Student: The target is the copper chaperone PCu(A)C from Betaproteobacteria: MISIQRLKLCGLLFTLFCAGAAQAQTVTVRDAWIRGTVQGQSATGAFMELTAKAHARLVAASSPVAGVAEVHNMRMENGVMRMFPVAGIDIPAGRSVKLASGGYHVMLMQLQKPLNAGDKVPLSLTFELADKKRETVELSVEVRDVRGQPVKSHHGH

The starting antibody Fv is: VH: QVQLQQSGAELVRPGTSVKMSCKAAGYTFTDYHMGWIKQRPGHGLEWIGDIDTDDGETNYNEKFKVKATLTADTSSVTAYMQLSSLTSEDSAIYYCTRYYFPQPEYWGQGTLVTVSA VL: DIVMTQSPSSLAMSVGQKVTLSCKSSQSLSNTKPPIYFLAWYQQKPGQSPKMLVYFASDRHSGVPDRFIGSGSGTDFTLTISSVQAEDLADYFCQQSLKLPFTFGAGTKLELK

A model of the two together, with the target as the first chain:
């Protein structure tokens, strides 16, 4: 009799825990950065690591700094390099998916002005979940130089 | 700062093999593919091949497919190229290069290989 | 193989003059919409490894002086140096990365008078 009452209490605590976990975002974005640009460059990439608690799919991106933002892949196919938009990037539950210049990435095109290293750029990512609901993650993404590092101080250090 | 530090010059005999290294620093090694380029006077720059440093997948120029073997070791942050069955035509400077959207972006200082009887 | 043809093979110029280097490919260097051209330009100074100047035909690499201007489309590409400086003494190569094997032009040697 006591074990049944303890199971009911554990079930209530589990319900409260699940309700709290249901409010947490499904996709975590880590190490997001944008490659800096100078005058004369009209496109760049945004790179990051995506981890999902449940299966999710990155289906769209946007930023006010780019006239066009697309989810892309890059692959060698029959000896020909192809860079192309994709309908989405699948992020399996509990797995990490890397967005890098040699594979999946977010392409930012029609840039209106240079993106200077050290700038913070708004980036909106839209994910489609298994139940077809959408989850948007709003980021403030650091622009890094072509080395992938933050800009050092102008004070000569 | 991106650094690609290549191994030192090699003086080798015909018919032997050589393995050269390209140690990367200043960036995340597995985020970028590594290419290899041959330079000889009179023959210009020749692309040998490249490797995806994350999963080890390679592409080779058919001219070099038997000659060269590309590998990468993530634990030592180093890419390697082995050249086999060396002849005088393999005497050259060999560069490793980090790609940006498969375009050679940063280059190592080069490894001079001299094949001499 | 995609053949990359550069002209002229060598050129002697005075400081301050405008230089236009030509690179032609045997086939189009784009298969995207809108076009992205898989064409890069490299500078190699004596005794040094190559340095990227331009990628995607027209995007100047960071830290490259704005006097270096890449342009062109399809199969016809140019590198313009709007006002040549003494430090521009080098070989200049174009390179395609659309189709295996990736290939380079034979280069243009820029000499200063």

Tutor: All structures and effects here come from computation, not from experiment.

Student: Numbering each chain sequentially, does predicted binding survive VH H33P/VL L100F intact?

Tutor: Yes, and it improves, so this becomes the parent. In CDR-H1, the histidine only grazes target G102, whereas proline rests against target S101 and G102. In CDR-L3, phenylalanine keeps leucine's contact with target M76 and trades G79 for M81, flexible methionines that suit an aromatic ring. VH Y100 also gains a hydrogen bond to target T44. Either substitution could be responsible.

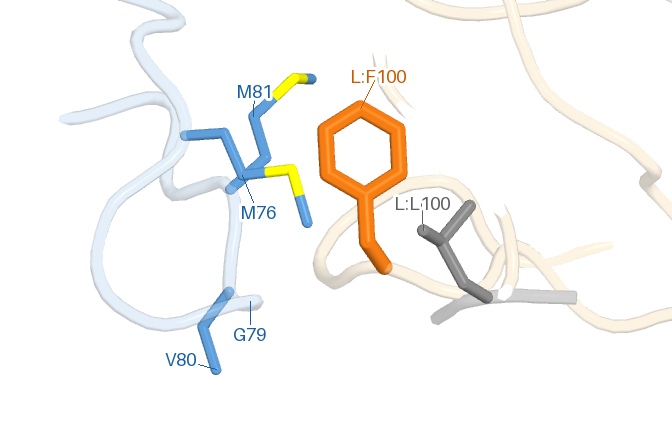
VL L100F near target M76, G79, V80 and M81, with the old side chain gray, the new one orange and target residues blue. Only one of the repeated predictions is pictured each time, with dashes for its possible hydrogen bonds; the discussion ignores those that don't recur across predictions.

Student: Were the binder to carry VL S62H/F102N, how would it fare?

Tutor: Likely better than the parent, and both are kept. In CDR-L2, histidine gives up serine's hydrogen bond to target Q41 but reaches beyond target V146 to R147. In CDR-L3, asparagine lies against target R82, where phenylalanine touched M81, and VL F100 gains a backbone hydrogen bond with target V80. A small polar residue plausibly suits the arginine, though the effects cannot be separated.

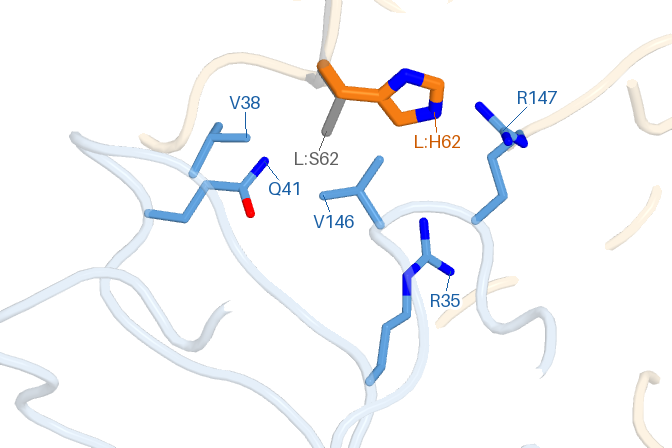
VL S62H with target Q41, V146 and R147.

Student: Is VL F100L/N102F predicted to bind less well than the parent?

Tutor: Yes, much weaker binding is predicted, so the parent stays. With both CDR-L3 positions reverted, the backbone bond at VL 100 moves from target V80 to G79, and VL F102 only brushes target M76 and M81. Both lose target R82, as does the salt bridge from VH D50, which suggests that holding this arginine matters.

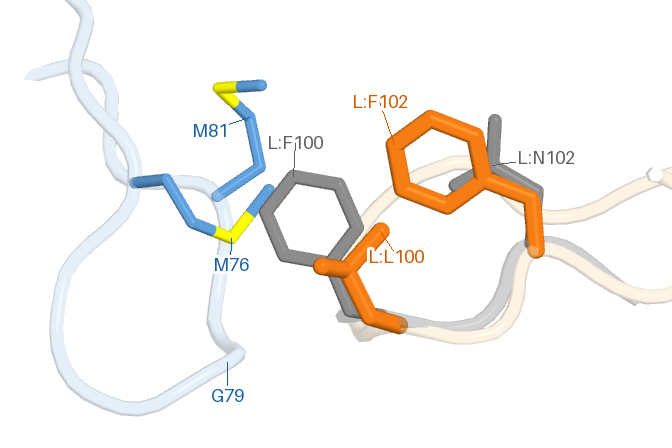
VL F100L/N102F near target M76, G79 and M81, with the old binder laid onto the new pose.

Student: Does binding survive VL I36R/S58R in the prediction?

Tutor: No, it weakens greatly, and the pair is dropped. VL I36 in CDR-L1 lies against target M109, while the arginine meets M83 instead. VL 58 in CDR-L2 hardly reaches target G40 either way. The pose shifts, breaking the VH D50 salt bridge to target R82 and the VH Y100 hydrogen bond to target T44. A charge among methionines may be the trouble, but it is not tested alone.

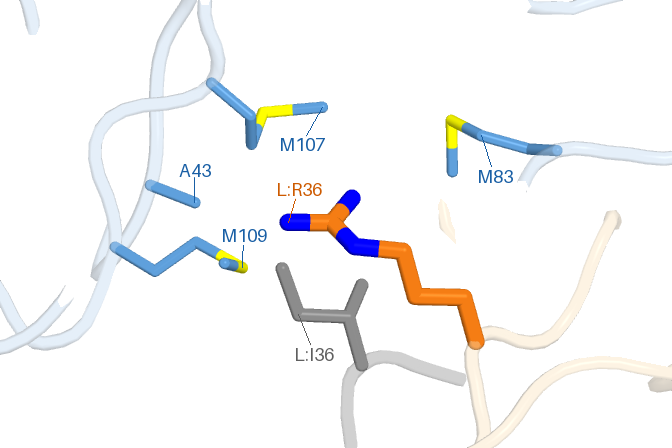
VL I36R with target M83, M107 and M109.

Student: How would a binder carrying VH P102V/Y106R fare?

Tutor: Likely worse than the parent, which we retain. Both sit in CDR-H3. Valine touches target M74, R82 and M83 just as proline does, though it may stiffen the loop less. Replacing the lightly touching tyrosine with arginine puts a positive charge beside target R147, and VL H62 loses its contact there. Repulsion is a reasonable suspect.

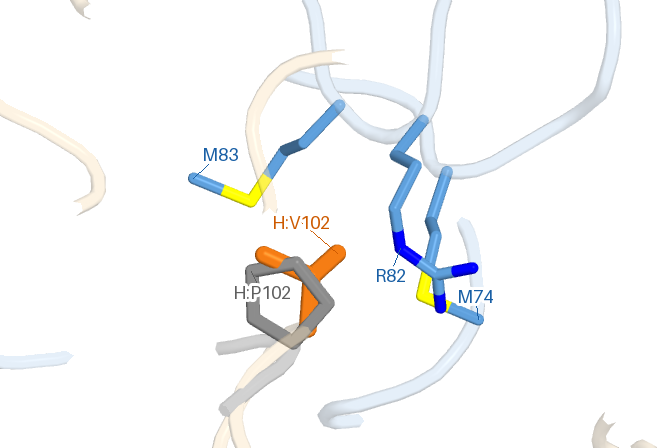
VH P102V with target M74, R82 and M83.

Student: Is weaker binding predicted for VH D52N?

Tutor: No, better binding is predicted, and this becomes the parent. The CDR-H2 aspartate scarcely meets target G102, while asparagine settles against target R75, and VH D54 gains a salt bridge to that arginine. This substitution earns the credit alone. Perhaps removing a charge from a crowded acidic loop lets the remaining ones align better.

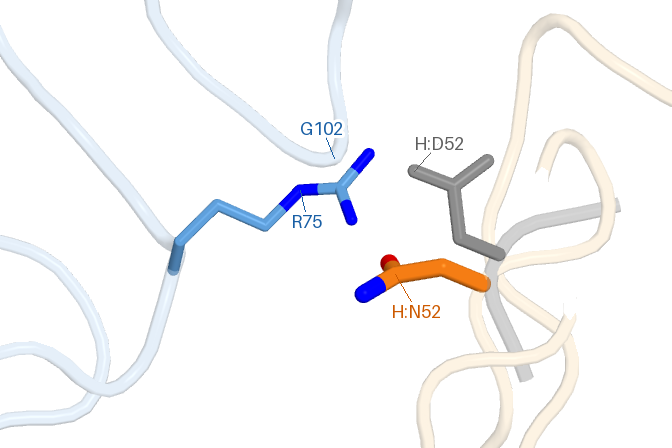
VH D52N with target R75 and G102.

Student: Is predicted binding intact after VH F101L/VL H62S?

Tutor: Yes, intact but no better, so the parent stands. In CDR-H3, leucine keeps phenylalanine's contacts with target F47, M83, H105 and M107, losing T44 and G45 but packing against S101. This largely hydrophobic pocket apparently accepts either residue. VL S62 swaps packing on target V146 and R147 for a hydrogen bond to Q41, while VH residues pick up the abandoned pair. Gains and losses may cancel.

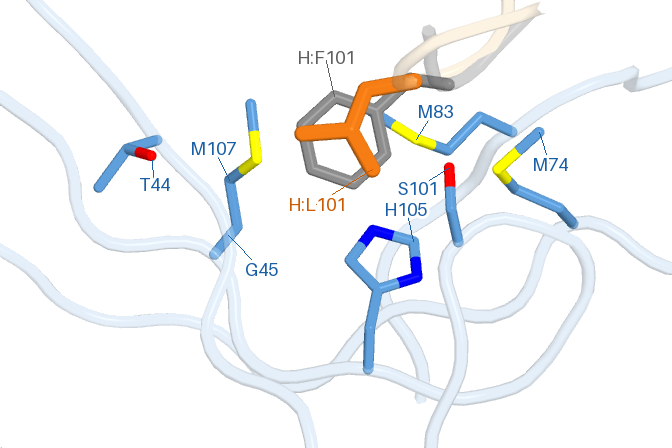
VH F101L with target T44, G45, M83, S101, H105 and M107.

Student: Were the binder to carry VL F100L alone, how would it fare?

Tutor: Likely far worse than the parent, so it is discarded. Phenylalanine covers target M76, M81 and R82 and makes a backbone hydrogen bond with V80. With leucine, no reliable pose emerges, leaving no new contacts to read. In this parent, the larger side chain seems necessary to seat CDR-L3.

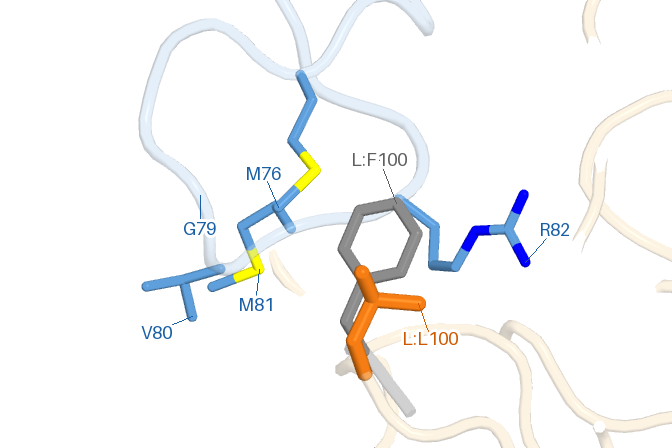
VL F100L near target M76, V80, M81 and R82, with the variant laid onto the earlier design's pose.

Student: Would VH N59S/VL N102S be expected to bind less well?

Tutor: No, comparable binding is expected, and the parent is unchanged. VL S102 touches and hydrogen-bonds to target R82 just as asparagine does, suggesting that either small polar side chain serves. In CDR-H2, serine makes firmer contact with target M76 than asparagine, but VH N52 loses target R75.

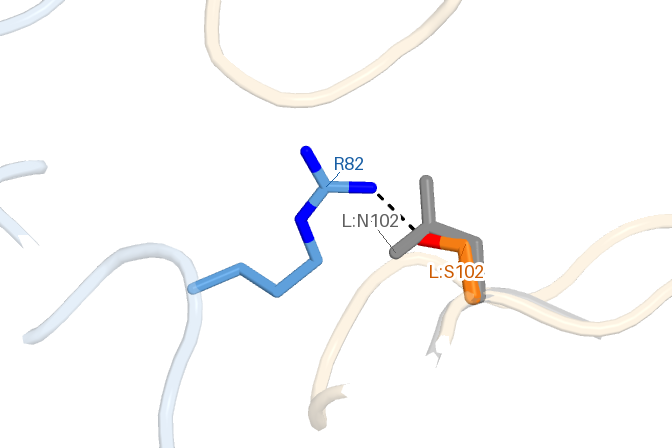
VL N102S with target R82.

Student: Does modelled binding withstand VH R98Q/VL F100R?

Tutor: No, it weakens sharply, and neither is kept. VH R98 in CDR-H3 sits near target R35, so glutamine might relieve some repulsion. However, VL R100 would replace a ring lying on target M76, M81 and R82 with a charge like R82's own. The complex cannot be placed with confidence, so the cause remains uncertain.

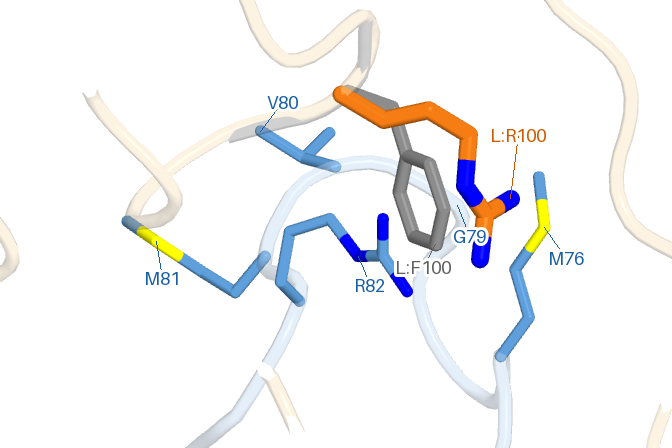
VL F100R near target M76, M81 and R82, with the variant laid onto the earlier design's pose.

Student: How would the binder fare with VL F38L/L98F?

Tutor: Likely better than the parent, and both carry forward. In CDR-L1, leucine keeps phenylalanine's contact with target M83. In CDR-L3, VL F98 preserves the backbone hydrogen bond with target R82 but loses leucine's packing on M81. Elsewhere, VH F101 gains target M74, and VH R98 bonds to the backbone of target R147. The local contacts do not explain the gain; redistributing bulk may help the neighboring loops settle.

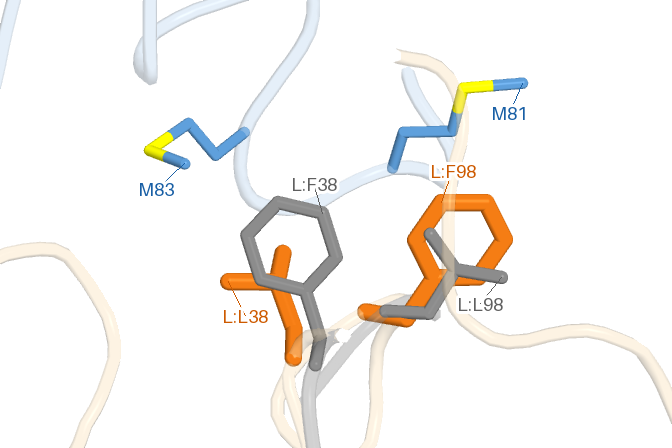
VL L98F and VL F38L with target M81 and M83.

Student: Is VH Y100E/VL I36E predicted to bind less well than the parent?

Tutor: Yes, far weaker binding is predicted, so we keep the parent. VH Y100 in CDR-H3 lies against target R35 and hydrogen-bonds to T44, while VL I36 contacts target M107 and M109. The glutamates yield no dependable pose. One could in principle pair with R35, but losing the ring or burying a charge among methionines may cost more.

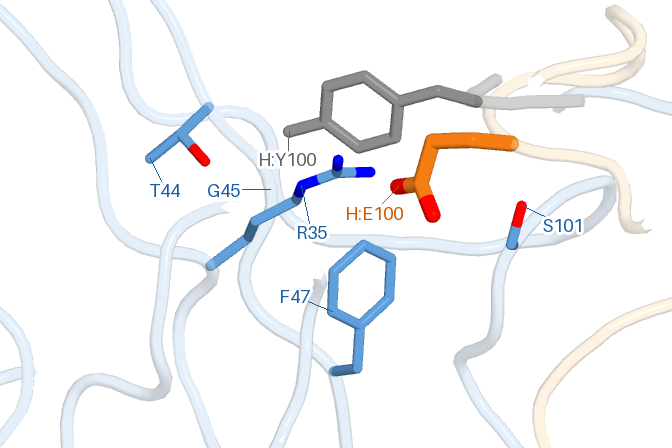
VH Y100E with target R35, T44 and G45.

Student: Does predicted binding come through VH P33H/D55E intact?

Tutor: No, it weakens, and both are set aside. Histidine keeps proline's contact with target G102 and adds hydrogen bonds to the backbone there and at S101. But in CDR-H2, the longer glutamate loses aspartate's salt bridge to target R75 and drifts toward R95 and S96. VH N52 and D54 also lose target R75, and VH D50 loses target R82. Those losses probably outweigh the new bonds, whichever substitution causes them.

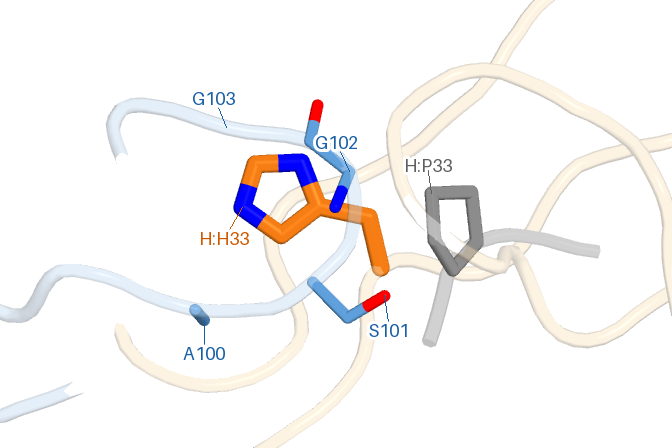
VH P33H with target S101 and G102.

Student: Were the binder to carry VH F101L/VL F100L, how would it fare?

Tutor: Likely better than the parent, which it replaces. VH L101 loses target T44 and G45 but adds packing on S101 and still reaches F47, M74, M83, H105 and M107. VL L100 keeps the backbone bond with target V80 and the contact with R82, exchanging packing on M81 for V80. Since VL F100L alone fares so badly earlier, its effect appears to depend on context, perhaps on VH L101 or the inherited VL F38L/L98F.

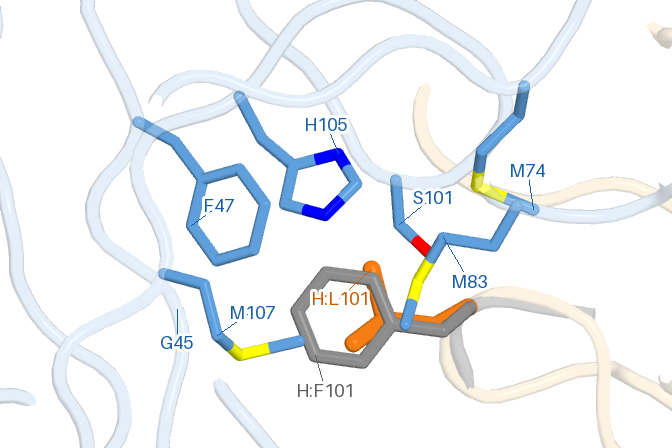
VH F101L with target F47, M74, M83, S101, H105 and M107.

Student: Would weaker binding be expected from VL H62E/N102I?

Tutor: Yes, weaker binding is expected, and the parent stays. Glutamate keeps histidine's contact with target V146 but loses R147, despite their opposite charges. Isoleucine cannot make asparagine's side-chain hydrogen bond to target R82 and finds no stable partner. Either loss could account for the drop.

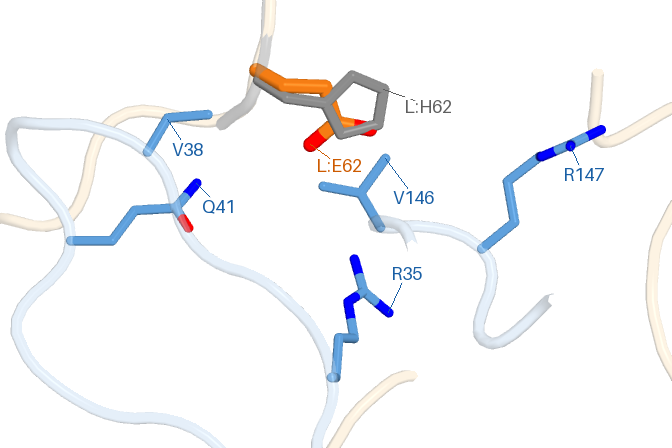
VL H62E with target Q41, V146 and R147.

Student: Which design comes out best overall?

Tutor: The one carrying VH H33P/D52N/F101L and VL F38L/S62H/L98F/F102N, with VL 100 back at leucine. It has a confidently modelled interface and is predicted to bind far better than the start. Its sequence is: VH: QVQLQQSGAELVRPGTSVKMSCKAAGYTFTDYPMGWIKQRPGHGLEWIGDINTDDGETNYNEKFKVKATLTADTSSVTAYMQLSSLTSEDSAIYYCTRYYLPQPEYWGQGTLVTVSA VL: DIVMTQSPSSLAMSVGQKVTLSCKSSQSLSNTKPPIYLLAWYQQKPGQSPKMLVYFASDRHHGVPDRFIGSGSGTDFTLTISSVQAEDLADYFCQQSFKLPNTFGAGTKLELK

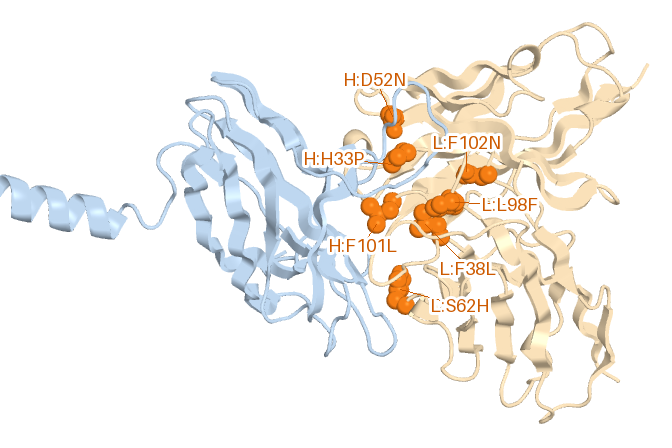
The final complex, with the target pale blue, the binder pale orange and side chains that differ from the start as orange spheres.

Student: What does this target want from a binder?

Tutor: The predictions favor a hydrophobic center with polar partners for the surrounding arginines. VH 101 takes leucine or phenylalanine against target F47, M83, H105 and M107, supported by VH P102 on target M74, VL L38 on target M83 and VL I36 on target M109. CDR-L3 makes backbone bonds with target V80 and R82, and VL 100 takes phenylalanine or, with suitable surroundings, leucine.

Target R82 is best met by VH D50 and a small polar residue at VL 102. Target R75 suits a neutral VH N52 beside the acidic VH D54, D55 and E57. Target R35 pairs with VH Y100 and E105, while the best design also sets VH P33 against target G102 and VL H62 against target V146 and R147.

Although the evidence comes from paired substitutions, the predictions argue against charges at VL 36, glutamate at VH 100, arginine at VH 106 or VL 100, hydrophobic residues at VL 102, and changes that break the salt bridges to target R75 and R82.